# Designing a nanobody against a pyridoxamine 5'-phosphate oxidase family protein

An exposed strand and its neighbouring loops pose a mixed chemical problem: nonpolar side chains lie among acids, arginines and open backbone groups. A binder has to cover the greasy parts while giving the polar groups partners in place of water. Here that surface belongs to a pyridoxamine 5'-phosphate oxidase family protein from Catenulispora, and the binder is a nanobody. Binding has not been measured, and every structure and outcome below is a computed prediction.

Target sequence: MTEDFAQIHLAPLLRVEAMYLLGDTGVGFVICAKEGMTTRRPGIHAVERGAVVILALMTAELEKQLDDELPVTYLVEAVDEATGAGWSVSVTGPVEIVVDPVLRAHYRRTLPGFESDRGVRVLRLIPRLVDGHRFHRISAAL

Starting nanobody: DVQLQASGGGSVQAGGSLRLSCVASQNIENFFSLGWYRQVPGSQRERVALIQNNYNDYAGSVEGRFTISRDNAKNSIYLQMNNLKPEDSAVYYCRAFDFSRYWGQGTQVTVSS

A model of the two together, with the target as the first chain:
Amino acid sequence: MTEDFAQIHLAPLLRVEAMYLLGDTGVGFVICAKEGMTTRRPGIHAVERGAVVILALMTAELEKQLDDELPVTYLVEAVDEATGAGWSVSVTGPVEIVVDPVLRAHYRRTLPGFESDRGVRVLRLIPRLVDGHRFHRISAAL
Amino acid sequence: DVQLQASGGGSVQAGGSLRLSCVASQNIENFFSLGWYRQVPGSQRERVALIQNNYNDYAGSVEGRFTISRDNAKNSIYLQMNNLKPEDSAVYYCRAFDFSRYWGQGTQVTVSS
Repeated sequence: MTEDFAQIHLAPLLRVEAMYLLGDTGVGFVICAKEGMTTRRPGIHAVERGAVVILALMTAELEKQLDDELPVTYLVEAVDEATGAGWSVSVTGPVEIVVDPVLRAHYRRTLPGFESDRGVRVLRLIPRLVDGHRFHRISAAL
Repeated sequence: DVQLQASGGGSVQAGGSLRLSCVASQNIENFFSLGWYRQVPGSQRERVALIQNNYNDYAGSVEGRFTISRDNAKNSIYLQMNNLKPEDSAVYYCRAFDFSRYWGQGTQVTVSS
């Protein structure tokens, strides 16, 4: 019987694979970088015609990042606890706040929402850079 | 790449009016967002007005006084500014958002007391 310690195999994802893994809807994190620090803000997303639409809690930092025209990164990860296999996808690009009330209501209706919509904004992210990896255990311990 | 040319700035007395224009180098009909922003030296650039689809959005400080519009046949965006105040003095920039963010050159608006 083999008692190897598990090792993790990482493989890069193609853009098409990464965008497929984001799925129709899901949960992730908006990554904000300001003055050498980072924060993670929860987001609920949908992929629509190549754009990532995100329900996000606004903060002063995120508002300023958008006003400064800095790109935004959105991260989604999944791990199957039974197998230890999983993937990670990040998308980075320019972002716009959705201000049209018809579009905003549409997205709030078609996505899982936060318990409260106070401080929640709808963001539209254009994925200019898509980076992703798949990982799995390669030891005999199955 | 999209080029934006803003014009129509100038000096006016408080209470006066100006109309800003912005001409795009290509078809703007299907852009997700078109807008006007302004900046005074030492401050953040701020959103003044925005068009998304058929919805116009305004900063609270200009609502009721400014009107954004577009003419797709002329690939142009406009900002009608009425009842101008000294605090409206700034460099005004037009902006388009679709596959990226595109900025026009600024046009100066100066409102004297």

Numbering runs sequentially along each chain, with no antibody scheme. Mutations are always in the binder, whose antigen-binding loops are CDR1, CDR2 and CDR3. Each round starts from the running best and is compared with it.

1. What happens when L50G in CDR2 and R95G in CDR3 are made together? The pair is predicted to be severely damaging. The binder's R95 forms salt bridges with target E69 and E96, while its L50 only grazes target E96 and V99. With glycines there, the nanobody cannot be placed reliably. Losing the charge pairing is a likely cause, though the effect of L50G cannot be separated out.

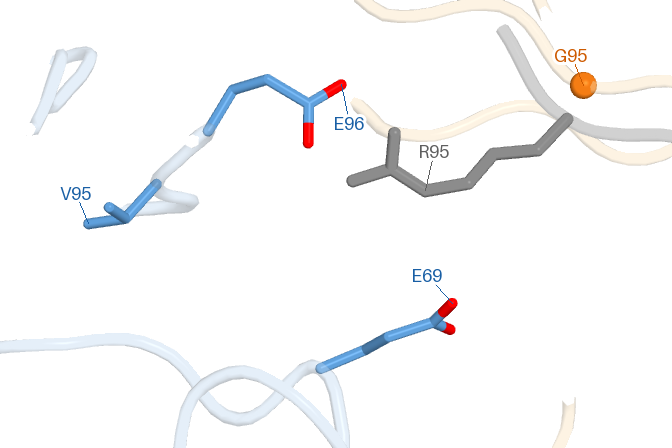
R95G beside target E69, V95 and E96, with the old side chain in gray, the new residue in orange and the target's residues in blue. Each close-up shows one of several predicted models, with close polar atoms joined by dashes; a bond that most other predictions lack is treated as absent in the text.

2. How does the design respond to S33T in CDR1 and F99Y in CDR3? These mutations are predicted to be tolerated, with little net change. Threonine loses the serine's hydrogen bond to target E96. Tyrosine keeps the backbone hydrogen bond to target R128 and adds contact with I126. A small loss and a small gain may cancel, and the starting design remains the running best.

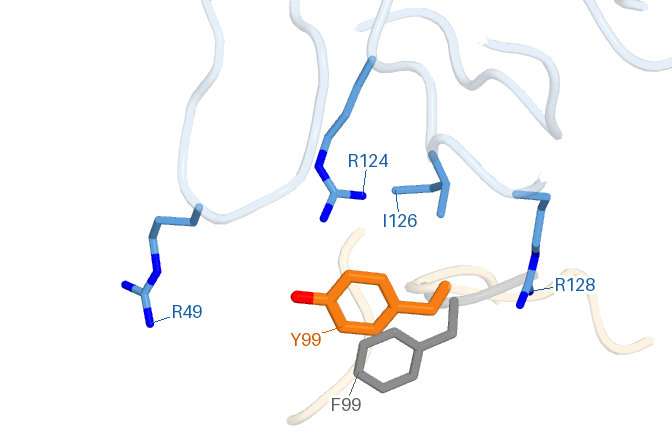
F99Y with target R49, R124, I126 and R128.

3. What do F32L in CDR1 and F97Y in CDR3 do? The prediction is that they are highly damaging. The binder's F32 rests against target E96 and R124, and its F97 covers target P94, V95, E96 and I126. The variant has no dependable bound arrangement. Leucine offers less surface than a ring, and tyrosine's hydroxyl may fit poorly on a largely nonpolar patch, so either could be responsible.

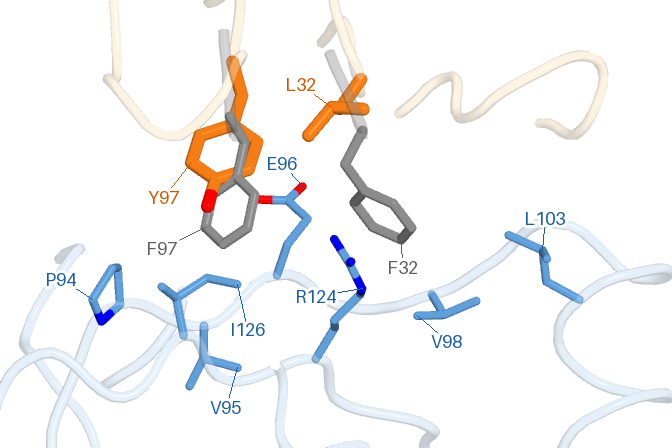
F97Y and F32L among target P94, V95, E96, V98, L103, R124 and I126.

4. What comes of rearranging CDR3's charges with D98R and R101A? The combination is predicted to be advantageous. Binder position 98 stays at the fringe of target R124 and I126. Alanine still touches target E69 but gives up the arginine's salt bridge to it, along with contact at P94 and a hydrogen bond to the V95 backbone. Elsewhere, binder F32 reaches target V98, binder W103 gains a hydrogen bond to target E69, and binder S100 loses its bond to target R128. The interface may settle differently, but this trade does not clearly explain the gain. Both mutations are carried forward.

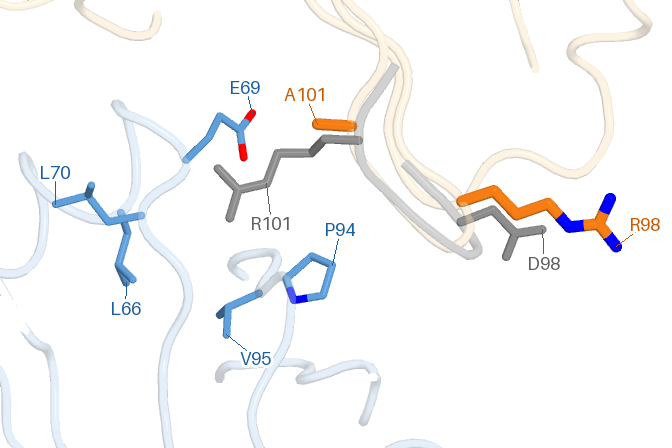
R101A and D98R with target L66, E69, L70, P94 and V95.

5. How do F97L and A101G, both in CDR3, fare? They are predicted to be strongly damaging. Beforehand, the binder's F97 lies across target P94, V95, E96 and I126, and its A101 meets target E69. Afterwards, no convincing complex emerges. Leucine may be a poor substitute for the flat ring, and glycine may loosen the loop.

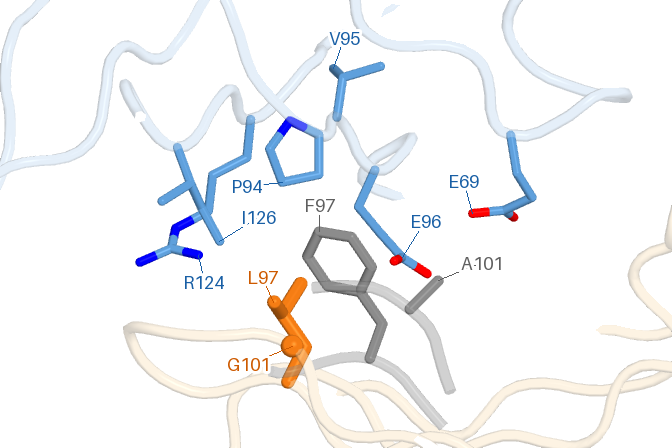
F97L and A101G near target E69, P94, V95, E96 and I126.

6. What if Y55F removes a hydroxyl from CDR2 while F99Y adds one to CDR3? The exchange is predicted to be tolerated, leaving the design about level. Phenylalanine sits against target V99, D100 and P101 just as tyrosine does, which suggests that the ring provides this contact. The binder's Y99 again reaches target I126 and keeps its backbone bond to R128. Neither mutation is retained.

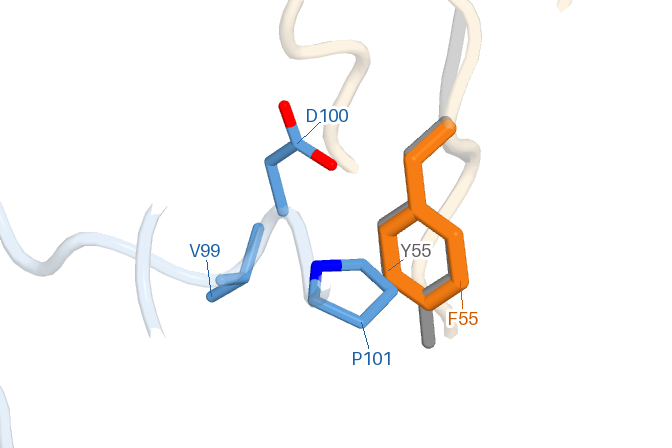
Y55F against target V99, D100 and P101.

7. What is the effect of S33P in CDR1 with Y55H in CDR2? A severely damaging one is predicted. The binder's S33 hydrogen-bonds to target E96, and its Y55 covers target V99, D100 and P101, but the variant's position is uncertain. Proline lacks the hydroxyl and constrains the backbone, while histidine is smaller and more polar than tyrosine. Both could contribute.

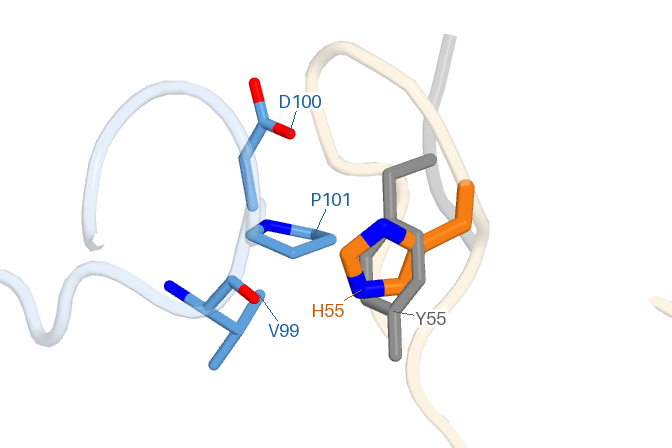
Y55H by target V99, D100 and P101, with the variant laid onto the earlier design's pose.

8. Where do N53L in CDR2 and F97Y in CDR3 lead? Together they are predicted to be very damaging, and the variant cannot be positioned with confidence. Leucine cannot reproduce the asparagine's side-chain hydrogen bonding near target D100, and tyrosine brings a hydroxyl to the patch around target P94 and I126. F97Y also features in round 3, which casts suspicion on it without isolating it.

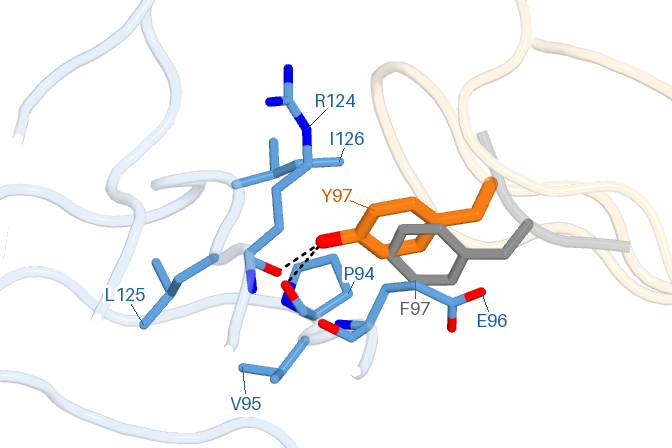
F97Y with target P94, V95, E96, R124, L125 and I126.

9. What happens when F99D and S100E put neighbouring acids into CDR3? This is predicted to be advantageous. Where serine only brushes target P94 and R128, glutamate leans on P94 and forms a salt bridge with R128. The binder's D99 preserves the backbone hydrogen bond to that same arginine, although its Q52 loses contact with target V98. Negative charge beside the arginine plausibly explains the gain, and both mutations join the running best.

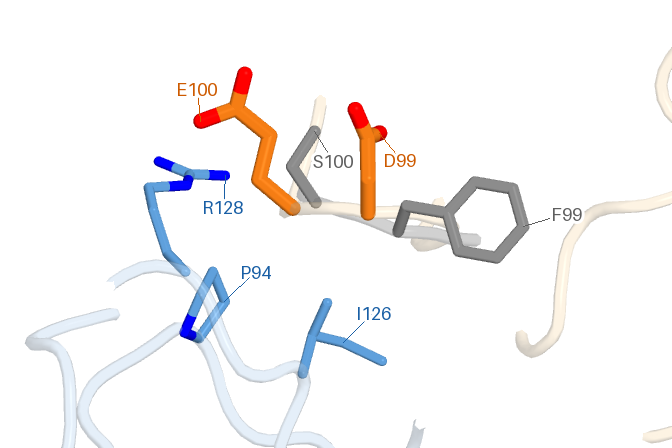
F99D and S100E beside target P94, I126 and R128.

10. How does the nanobody take L50F in CDR2 and R95L in CDR3? The result is predicted to be heavily damaging. In the running best, L50 contacts target V99 and R95 pairs with target E69 and E96. The variant finds no trustworthy placement. Leucine would leave those acids without their positive partner, and phenylalanine may crowd the target's V99.

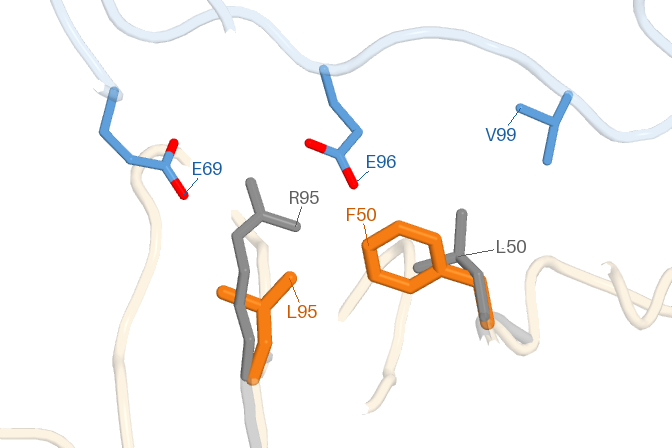
L50F and R95L by target E69, E96 and V99, with the variant laid onto the earlier design's pose.

11. What follows from Q52M in CDR2 and E100V in CDR3? These are predicted to be greatly damaging. The binder's Q52 hydrogen-bonds to the target backbone at I97, V99 and D100, and its E100 pairs with target R128. The variant moves to a different pose, with methionine against target V16, E17 and Y20 and valine against target H9. Removing these polar anchors probably undermines the original site.

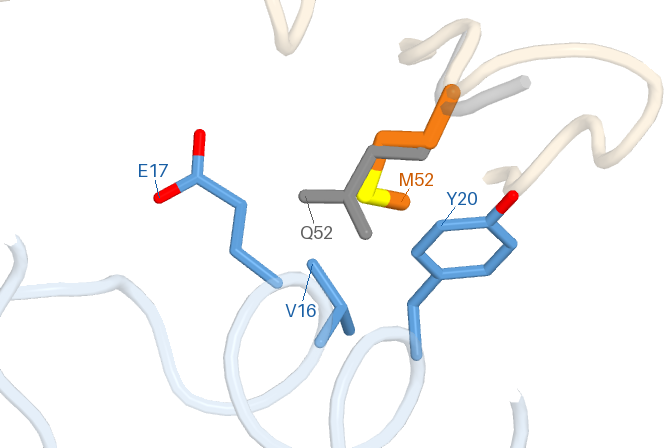
Q52M near target V16, E17 and Y20, with the old binder laid onto the new pose.

12. What about Y55H in CDR2 alongside R95K in CDR3? The pair is predicted to be damaging. Histidine still meets target V99, D100 and P101, and lysine still bridges target E69 and E96, while binder E100 slips off target P94. Such similar contacts explain little. Arginine's broader charged group or tyrosine's larger ring may simply fit better.

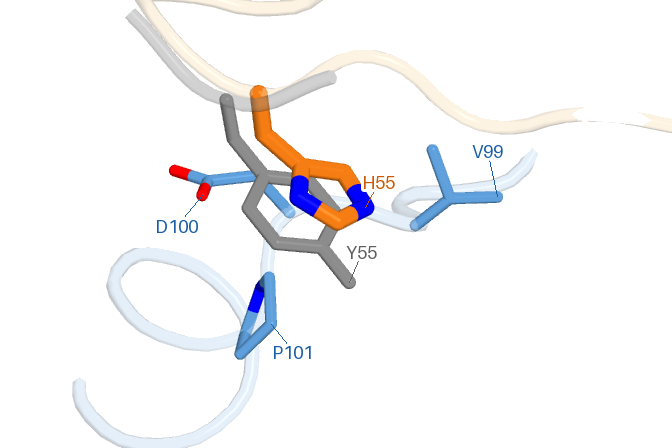
Y55H with target V99, D100 and P101.

13. How do F97H and E100I in CDR3 turn out? They are predicted to be sharply damaging, with no reliable bound structure. Histidine puts a polar ring where phenylalanine covers target P94, V95, E96 and I126. Isoleucine cannot keep the glutamate's salt bridge to target R128. Either change might unsettle the loop's hold.

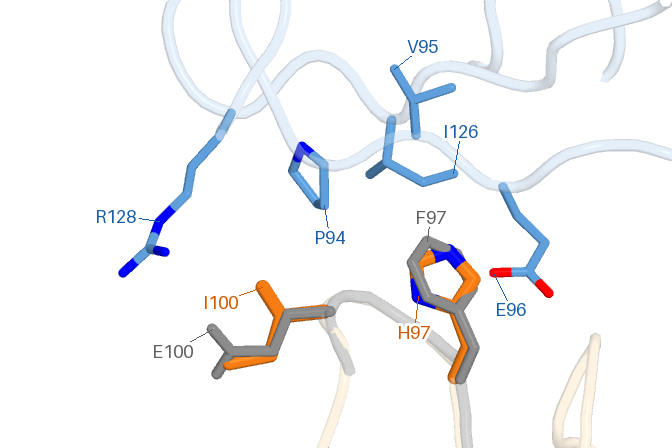
F97H and E100I among target P94, V95, E96, I126 and R128.

14. What do L50I in CDR2 and D99G in CDR3 bring? Their predicted effect is strongly damaging. Isoleucine draws back from target V99, while glycine keeps the backbone bond to target R128. Binder F97 loses target I126, and binder E100 loses target P94. New contacts fail to compensate: binder R47 forms a salt bridge with target E63, and binder Q52 and A101 meet target V98 and E69, respectively. A more flexible CDR3, or isoleucine's different branching, may shift the fit.

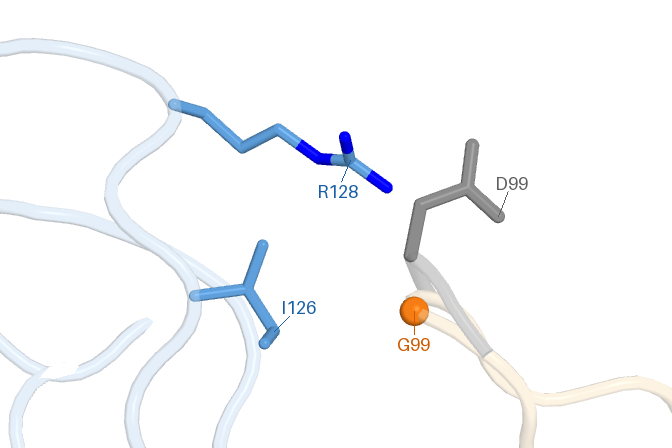
D99G beside target I126 and R128.

15. What results from N53G and D57E, both in CDR2? The two are predicted to be advantageous. Glycine gives up the asparagine's hydrogen bond to target D100 and now only skims it. Glutamate, like the aspartate before it, hardly reaches target V99. The contacts do not explain the improvement, though glycine might let the loop turn with less strain. Both mutations enter the running best.

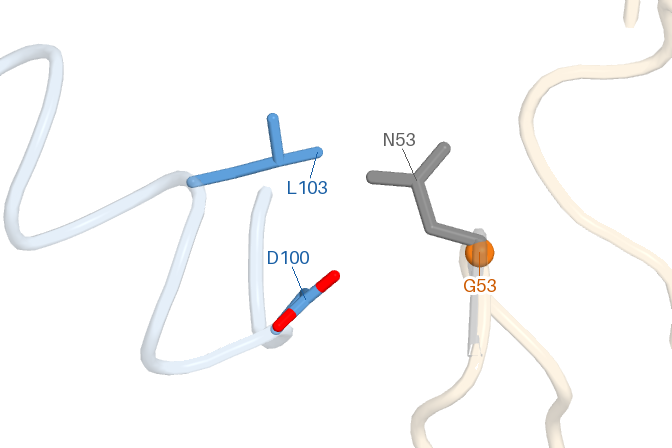
N53G near target D100 and L103.

16. How does Y55S in CDR2 combine with D99F in CDR3? The combination is predicted to be highly damaging. Serine touches target D100 and hydrogen-bonds to it, but abandons the ring's contacts with V99 and P101. Phenylalanine keeps the backbone bond to target R128, and binder Q52 regains target V98. Since earlier running bests carry F99, the missing tyrosine ring is the likelier cause, although the lost charge may also matter.

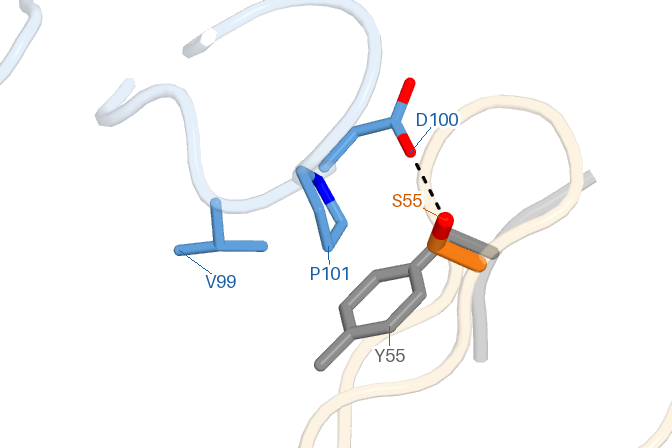
Y55S with target V99, D100 and P101.

17. What happens with S33Y in CDR1 and Y55N in CDR2? They are predicted to be severely damaging, and the variant has no well-defined place on the target. Tyrosine may be too bulky where serine hydrogen-bonds to target E96. Asparagine lacks the ring that covers target V99, D100 and P101. The running best stands.

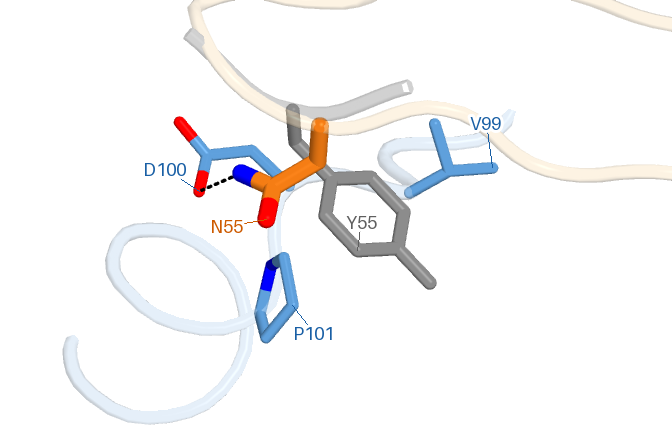
Y55N beside target V99, D100 and P101.

The best design overall comes from round 15 and carries N53G, D57E, D98R, F99D, S100E and R101A. It is predicted to be far better than the starting nanobody, and its interface is modelled with confidence.

Final nanobody: DVQLQASGGGSVQAGGSLRLSCVASQNIENFFSLGWYRQVPGSQRERVALIQGNYNEYAGSVEGRFTISRDNAKNSIYLQMNNLKPEDSAVYYCRAFRDEAYWGQGTQVTVSS

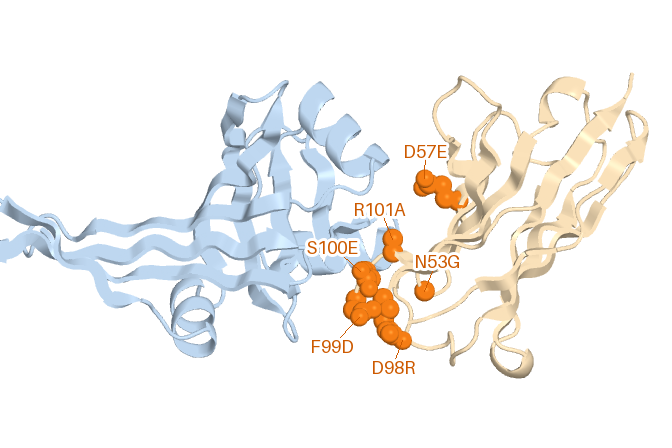
The whole final complex, with the target in pale blue, the binder in pale orange and the side chains that differ from the start as orange spheres.

What does this target want from a binder? The predictions favor aromatic rings on its nonpolar patches: binder F97 over target P94, V95, E96 and I126, binder F32 against target E96, V98, L103 and R124, and tyrosine or phenylalanine at binder position 55 over target V99 to P101. Binder L50 and W103 add contact with target V99 and E69, respectively.

They also favor matched polar partners. Binder R95 pairs with target E69 and E96, the small binder S33 bonds to target E96, and binder Q52 engages the exposed target backbone. Acids at binder positions 99 and 100 suit target R128, with the glutamate making the salt bridge. Glycine at binder position 53 and alanine at 101 belong to favored pairs despite giving up polar bonds.

The predictions argue against uncharged residues at binder position 95, nonpolar ones at 52 and 100, smaller or more polar replacements for the rings at 55 and 97, and proline or bulk at 33. Replacing binder L50 or F32, or putting glycine at 99 or 101, also accompanies large losses. Because every mutation comes with a partner, these preferences for individual positions remain inferences.